The target is the xanthine dehydrogenase accessory factor from Gammaproteobacteria, possibly a single domain of it.

Target sequence: MQVDGERISIRMGAVYRVLLAGLSPVAEFCASFAVAMGYEVIVCDPRVEVTSGFSMPGVEVRGVLPAVFIAEGGCHSSTAVLALTHDPKLDDLSMLEAVRTEAFYIGAMGSMRTSSKRLERLGRIGGLDARVLERIHAPIGLNLGSKTPSEIAIAVMADILRVANGVSRAEV

Starting nanobody, numbered sequentially along the chain: EVQLVESGGGLVQAGGSLRLSCVASGITVEDSIMAWYRQPPGNERDWVATIYQEIIYYADSVKGRFTVSRDNAKNTLYLQMNSLEPEDTATYYCWDYRRRIWGQGTLVTVSS

Backbone model:
């Protein structure tokens, strides 16, 4: 705890945030793991039928388009933005806004082929150059041979932890 | 140069309808990701709706009452507003995601 003359600043360590840009089985497992890791967890999904049926202790649910939440200051430098849906337009919008923030981790789910097509599409529709697109982890997560939603979520959370700790993929 | 020009605002009684237009130049509305926002008097801009190709996302406060559409021949984005309430009073803006530009806005006033 550090005190200066005009204000009191208490820094207990960085509070990491996981922003789930839309719900899916993978996103739900990521939420559960992120809560267990002590992260602040926010889910944004504009679909009322999806958000009304989801509740998880430690997770804040917002019935809003993820891109809107992101554009309105929903990301800080300790935020990981995860686009883990099968709705490519929802995920595209999330990525377009996330790359304009200071979020330390930005990623989108997909195969190698799907991820390459997404990056090409984002460059075209968003007018984004290669340097900006390189911020997007696509495919998201470590390549661990993950097959189930929970295994995919583990690979995602491990990659977030790796990046948060400044560890290159060559070292893991 | 890209310009977005909103029109169609005015005074309307609660329960009434208005259609707003956003005429674009320098971009093609059909190929664009665009949005409607509104700014109530003395408040921040609030998101209303976003259109990306054939998919439209709406804010909860306007779902079922507002509809976004395009006329590609006129290069125009529309916002059809039905069942208007006094809380819908705002200056309405269209927004282009790629260019990050706003129009000048059109005022909608809903009287009780």
């Amino acid at each position: 705890m550090q005190v200066d003359g005009e204000r009191i600043s208490i820094r207990m360590g960085a509070v990491y945030r996981v922003l789930l840009a839309g719900l899916s089985p993978v996103a739900e497992f990521c939420a559960s793991f992120a809560v267990a890791m002590g992260y602040e967890v926010i889910v944004c999904d504009p679909r009322v039928e999806v958000t009304s049926g989801f509740s998880m202790p430690g997770v804040e649910v917002r019935g809003v388009l993820p891109a809107v939440f992101i554009a309105e200051g929903g990301c800080h430098s300790s935020t990981a933005v995860l686009a883990l849906t099968h709705d490519p337009k929802l995920d595209d919008l999330s990525m377009l806004e996330a790359v304009r923030t200071e979020a330390f981790y930005i990623g989108a789910m997909g195969s190698m082929r799907t991820s390459s097509k997404r990056l090409e599409r984002l460059g075209r529709i968003g007018g984004l150059d290669a340097r900006v697109l390189e911020r997007i982890h696509a495919p998201i997560g470590l390549n661990l041979g993950s097959k189930t939603p929970s295994e995919i979520a583990i690979a995602v959370m491990a990659d977030i932890l790796r990046v948060a700790n400044g560890v290159s993929r060559a070292e893991v | 140069e890209v310009q977005l020009v909103e029109s169609g605002g005015g005074l309307v009684q609660a329960g009434g309808s208005l259609r707003l237009s956003c005429v674009a130049s320098g971009i093609t509305v059909e190929d664009s990701i665009m949005a409607w926002y509104r700014q109530p008097p003395g408040n921040e801009r609030d998101w209303v709706a976003t259109i990306y190709q054939e998919i439209i996302y709406y804010a909860d406060s306007v779902k079922g009452r507002f509809t976004v559409s395009r006329d590609n021949a006129k290069n125009t984005l529309y916002l059809q507003m039905n069942s208007l309430e006094p809380e819908d009073t705002a200056t309405y803006y269209c927004w282009d995601y790629r260019r990050r530009i706003w129009g000048q806005g059109t005022l909608v006033t809903v009287s009780s």

All structures and effects on binding described here come from computation, not measurement.

## Candidate 1

The CDR2 substitutions E54W/Y57R rank far worse than the starting design, which remains the baseline. In the baseline, binder Glu54 forms a salt bridge with target Lys89. Binder Tyr57 packs against target Pro46, Leu65, Leu90 and Leu93 and hydrogen-bonds to Asp87 and the Leu90 backbone. The candidate has no reliable pose. Removing a charge pair and placing a cation among leucines could each be costly, but the effects cannot be separated.

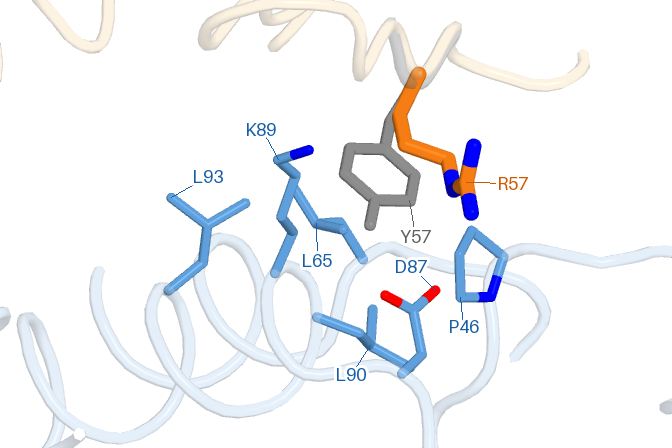
Y57R overlaid on the baseline pose near target Leu65, Asp87, Leu90 and Leu93, with the old side chain gray, the new one orange and target residues blue. These views use one predicted model apiece and draw its polar contacts as dashes; the text counts only contacts that most of the models share.

## Candidate 2

With Y52W in CDR2, predicted affinity decreases. Binder Tyr52 lies against target Lys89, Asp92, Leu93 and Ile125 and hydrogen-bonds to Asp92. Tryptophan keeps the packing but loses the hydrogen bond, and binder Arg98 loses contact with target Gly127. A larger aromatic ring apparently cannot make up for the missing hydroxyl.

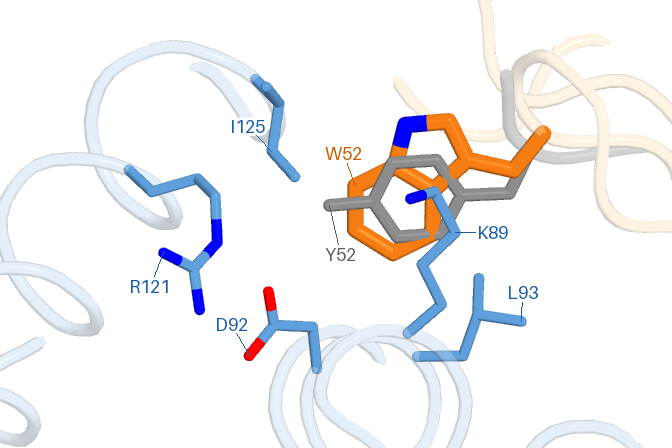
Y52W beside target Lys89, Asp92, Leu93 and Ile125.

## Candidate 3

Y52E/R100Q ranks far worse, and its binding mode is uncertain. Glutamate removes the ring at binder position 52 and would bring a negative charge near target Asp92. In CDR3, binder Arg100 normally forms a salt bridge with target Glu97 while lying against the like-charged target Arg100. Glutamine would relieve that repulsion but give up the salt bridge.

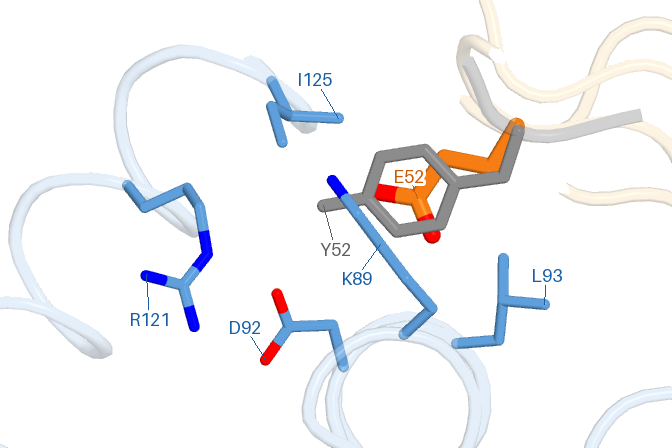
Y52E with target Lys89, Asp92, Leu93 and Ile125.

## Candidate 4

Predicted affinity decreases sharply for Y52A/I55Q, both in CDR2. Binder Ala52 only grazes target Lys89, giving up the tyrosine's packing and hydrogen bond, while Gln55 rests against Lys89 as isoleucine did. Elsewhere, binder Ile33, Glu54 and Arg98 lose their contacts with target Ile125, Lys89 and Gly127, respectively. The missing ring may loosen the surrounding interface, although a contribution from Gln55 cannot be excluded.

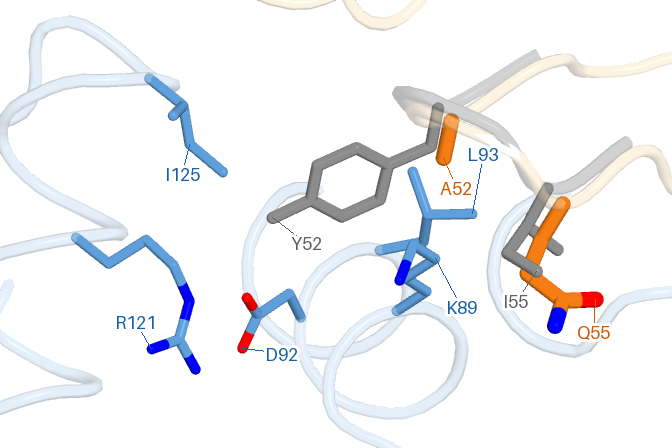
Y52A/I55Q near target Lys89, Asp92, Leu93 and Ile125.

## Candidate 5

Y52R ranks far worse than the baseline and yields no dependable pose. Arginine could in principle pair with target Asp92, but it would also approach Lys89 and replace the ring that covers Leu93 and Ile125. This single substitution suggests that a charge complementary to Asp92 cannot stand in for aromatic packing.

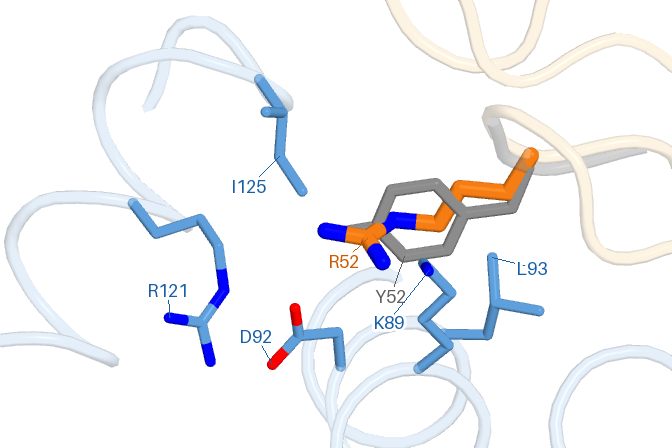
Y52R superimposed on the baseline pose beside target Lys89, Asp92, Leu93 and Ile125.

## Candidate 6

Combining Y52E/R100E brings a large decrease in predicted affinity, and the binder cannot be placed with confidence. Binder Glu100 might complement target Arg100, but would face the like charge of target Glu97, its former salt-bridge partner. Because Tyr52 is also lost, the charge reversal cannot be judged separately.

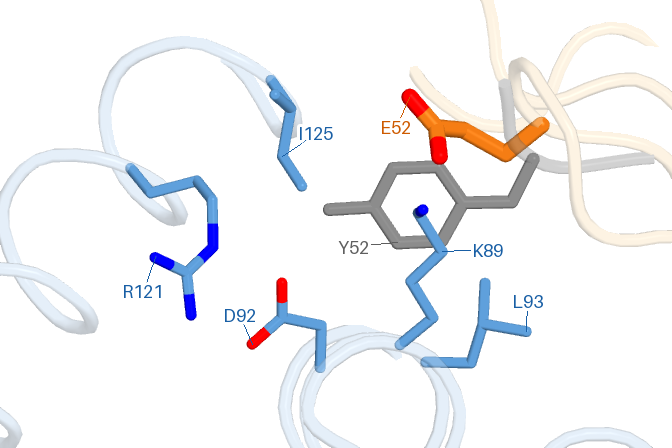
Y52E laid onto the baseline pose among target Lys89, Asp92, Leu93 and Ile125.

## Candidate 7

I33L/I55H ranks far worse, with no reliable pose. Binder Ile33 in CDR1 packs against target Leu93 and Ile125, and binder Ile55 against target Lys89. Leucine preserves hydrophobicity but changes the branching, while histidine introduces a polar ring. Either might fit poorly, though the contacts do not explain so large an effect.

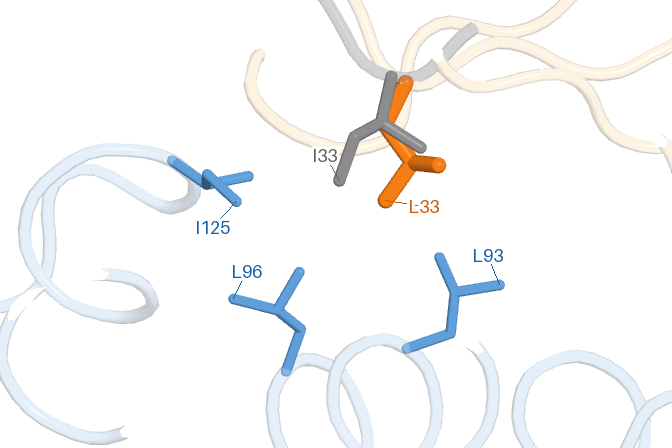
I33L next to target Leu93, Leu96 and Ile125.

## Candidate 8

For I33L/Y52E, predicted affinity decreases steeply and the pose is unresolved. Both original side chains contact target Leu93 and Ile125, so the pair alters the same hydrophobic patch twice, probably leaving it poorly covered. Each substitution has appeared in another unfavorable pair, and neither is isolated here.

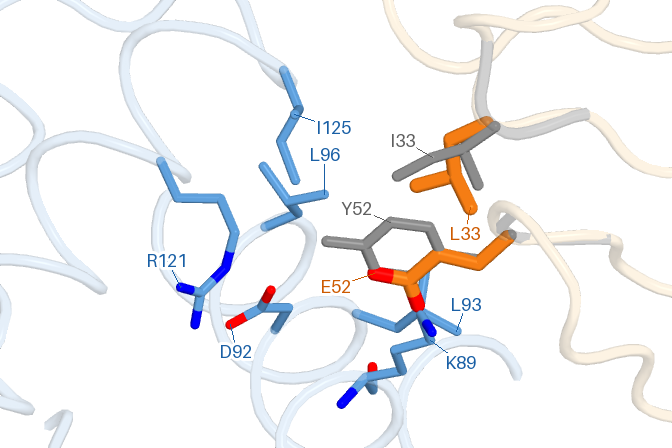
I33L/Y52E overlaid on the baseline pose near target Asp92, Leu93, Leu96 and Ile125.

## Candidate 9

E54Y ranks far worse. The salt bridge from binder Glu54 to target Lys89 disappears, and the tyrosine finds no stable contact in its place. Binder Arg98 also loses touch with target Gly127. The result suggests that a negative charge serves this part of CDR2 better than aromatic bulk, consistent with the E54W-containing candidate 1.

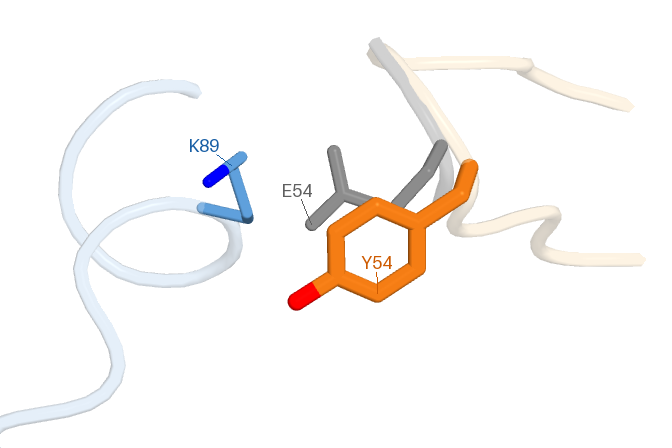
E54Y and target Lys89.

## Candidate 10

A large decrease in predicted affinity follows Y57R/Y97R, for which no trustworthy pose emerges. Binder Tyr97 in CDR3 lies against target Glu97, so arginine might have formed a salt bridge there. Any such benefit is hidden, plausibly because Arg57 cannot reproduce the tyrosine's fit against target Leu65, Leu90 and Leu93.

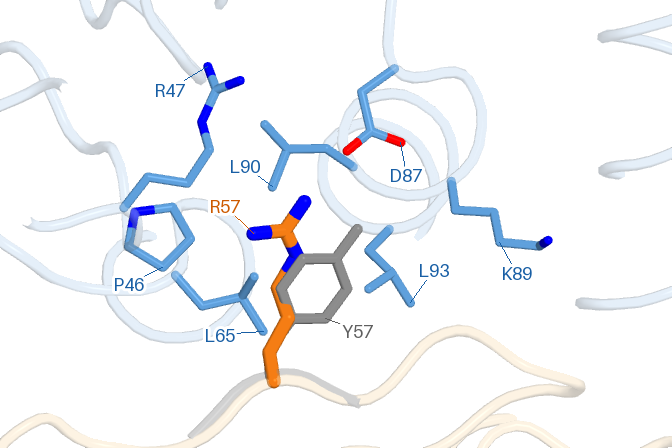
Y57R superimposed on the baseline pose among target Pro46, Leu65, Asp87, Leu90 and Leu93.

## Candidate 11

The CDR3 pair Y97H/R100L ranks far worse, and its placement is uncertain. Both original residues engage target Glu97. Histidine offers a smaller ring to pack against it, and leucine cannot form the salt bridge. Losing that charge pair is a plausible cause, but the histidine may also contribute.

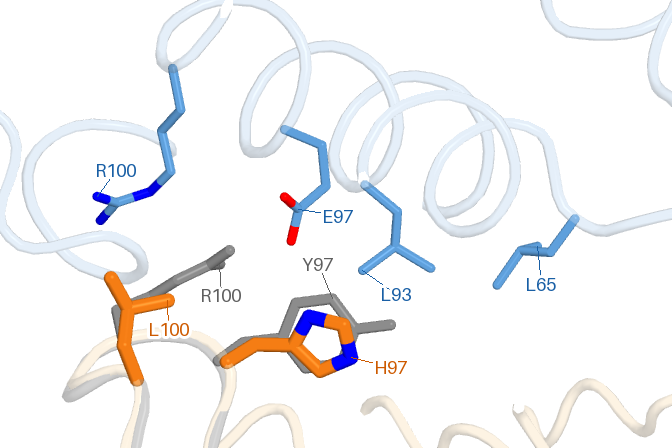
Y97H/R100L laid onto the baseline pose near target Leu93, Glu97 and Arg100.

## Candidate 12

Predicted affinity decreases greatly with Y52F/Y97F, which has no reliable pose. Both rings remain and only their hydroxyls are removed. Binder Tyr52 hydrogen-bonds to target Asp92, whereas binder Tyr97 only packs against target Glu97. Position 52 is thus the likelier source of the loss, in line with Y52W, although this pair does not prove it.

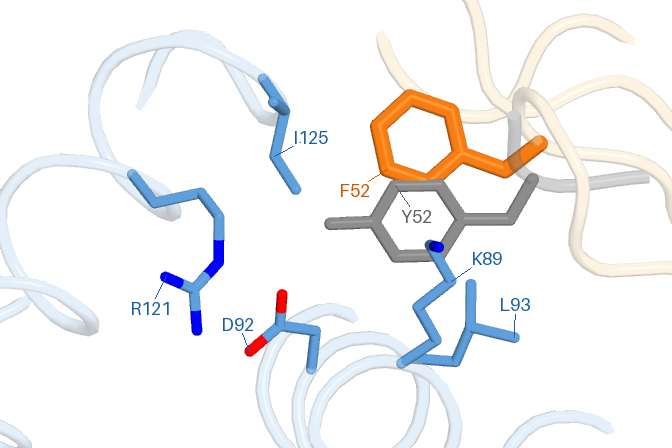
Y52F overlaid on the baseline pose beside target Lys89, Asp92, Leu93 and Ile125.

## Candidate 13

Q53D in CDR2 ranks better and becomes the new baseline. Binder Gln53 packed against target Lys89 and hydrogen-bonded to it. Aspartate keeps the packing and turns the polar contact into a salt bridge. Stronger electrostatic attraction to the lysine probably accounts for the predicted gain.

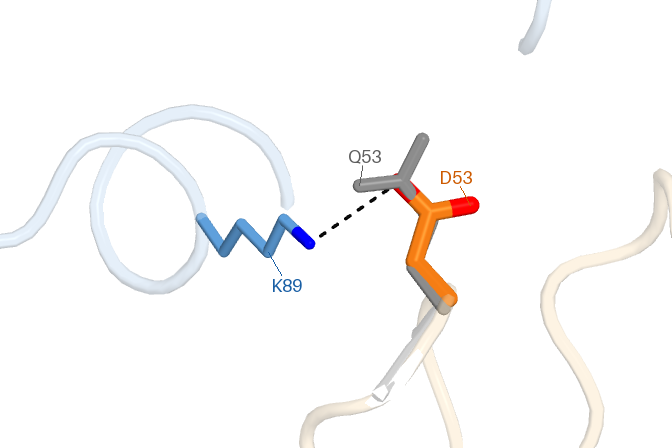
Q53D beside target Lys89.

## Candidate 14

Y57L ranks far worse than the Q53D baseline. Binder Leu57 makes only marginal contact with target Leu65, Leu90 and Leu93, and cannot form the tyrosine's hydrogen bonds to Asp87 and the Leu90 backbone. The salt bridge from binder Glu54 to target Lys89 is also lost, and a new contact between framework Asp60 and target Val48 does not compensate. Hydrophobicity alone seems insufficient at a site that uses both the reach and the hydroxyl of tyrosine.

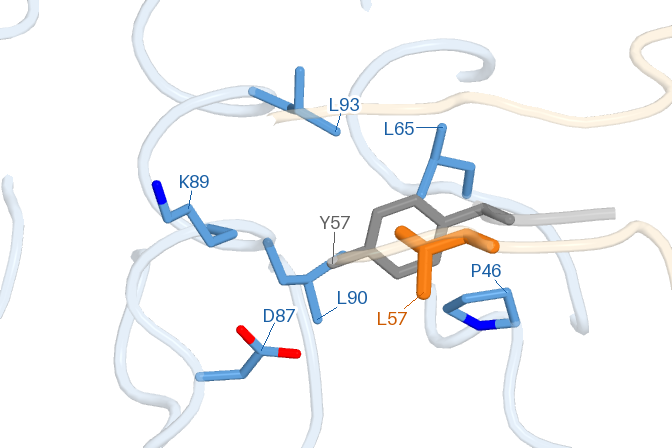
Y57L among target Leu65, Asp87, Leu90 and Leu93.

## Candidate 15

With D31T/Y97L, predicted affinity increases, and both substitutions join Q53D in the baseline. Binder position 31 in CDR1 has no persistent target contact as either aspartate or threonine. Binder Leu97 packs against target Leu96, whereas the tyrosine lay against target Glu97, and binder Arg98 loses contact with target Gly126. The new leucine pairing is a plausible source of the gain, but an indirect effect of Thr31 remains possible.

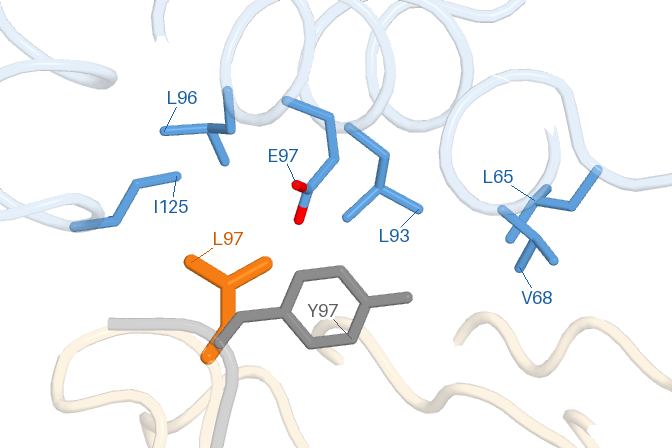
Y97L near target Leu93, Leu96 and Glu97.

## Candidate 16

I55S/R98I ranks better, and both substitutions are carried forward. Binder Ser55 keeps the contact with target Lys89. In CDR3, binder Arg98 hydrogen-bonded to the backbone of target Arg124 and packed against Ile125. Isoleucine gives up that bond but packs against Leu96, Ile125 and Gly126, while binder Thr50 in CDR2 gains contact with target Leu65. Better hydrophobic coverage, with less positive charge near the target's arginines, may explain the result, although the share due to Ser55 is unknown.

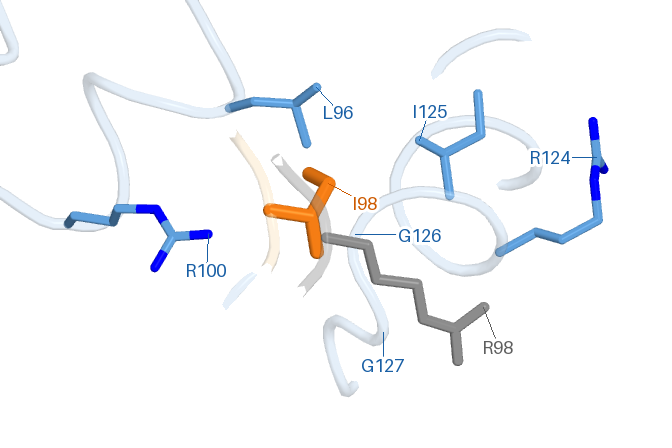
R98I with target Leu96, Arg124, Ile125 and Gly126.

## Candidate 17

Y52E/Y57L causes a large decrease in predicted affinity and leaves the pose undetermined. It removes the CDR2 tyrosines that flank target Leu93, along with their hydrogen bonds to Asp92, Asp87 and the Leu90 backbone. The substitutions accumulated in the baseline apparently cannot offset this loss.

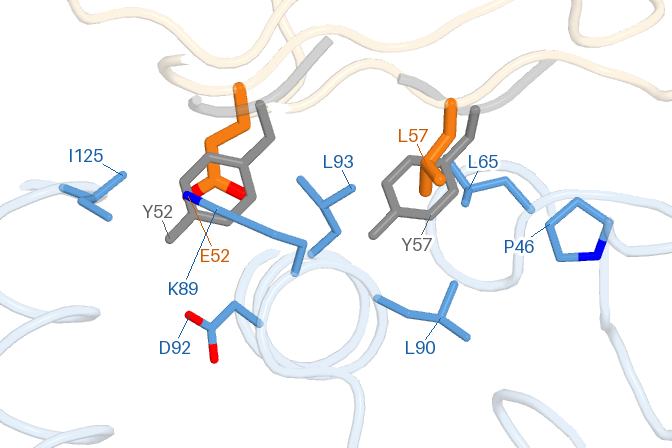
Y52E/Y57L near target Leu65, Lys89, Leu90, Asp92, Leu93 and Ile125.

## Final design and target preferences

The best design overall is candidate 16, carrying D31T/Q53D/I55S/Y97L/R98I. It ranks far better than the starting design, and its interface is predicted with confidence.

Final sequence: EVQLVESGGGLVQAGGSLRLSCVASGITVETSIMAWYRQPPGNERDWVATIYDESIYYADSVKGRFTVSRDNAKNTLYLQMNSLEPEDTATYYCWDLIRRIWGQGTLVTVSS

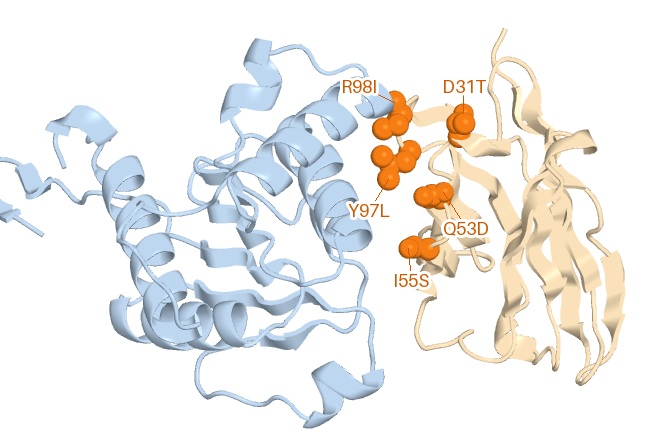
The final complex, with the target pale blue, the binder pale orange and side chains that differ from the start as orange spheres.

The predictions favor tyrosine at binder positions 52 and 57, where the rings cover the hydrophobic surface around target Leu93 and the side chains hydrogen-bond to Asp92 and Asp87. Every candidate replacing either ranks worse, whether the replacement is aromatic, aliphatic or charged. Near target Lys89, they favor acidic residues: aspartate at binder position 53 and glutamate at 54, although the Glu54 salt bridge is not evident in the final model. Serine is accommodated at 55.

Aliphatic side chains at binder positions 97 and 98 appear to suit target Leu96 and Ile125, with the caveat that each arrives alongside another substitution. Binder Ile33, against target Leu93 and Ile125, and binder Arg100, paired with target Glu97, seem best retained, also on evidence from pairs alone. Framework Trp47, Asp60 and Lys63 contact the target but are untested. The predictions chiefly argue against removing either CDR2 tyrosine's ring or hydroxyl, placing charge at those positions, or exchanging Glu54 for an aromatic residue.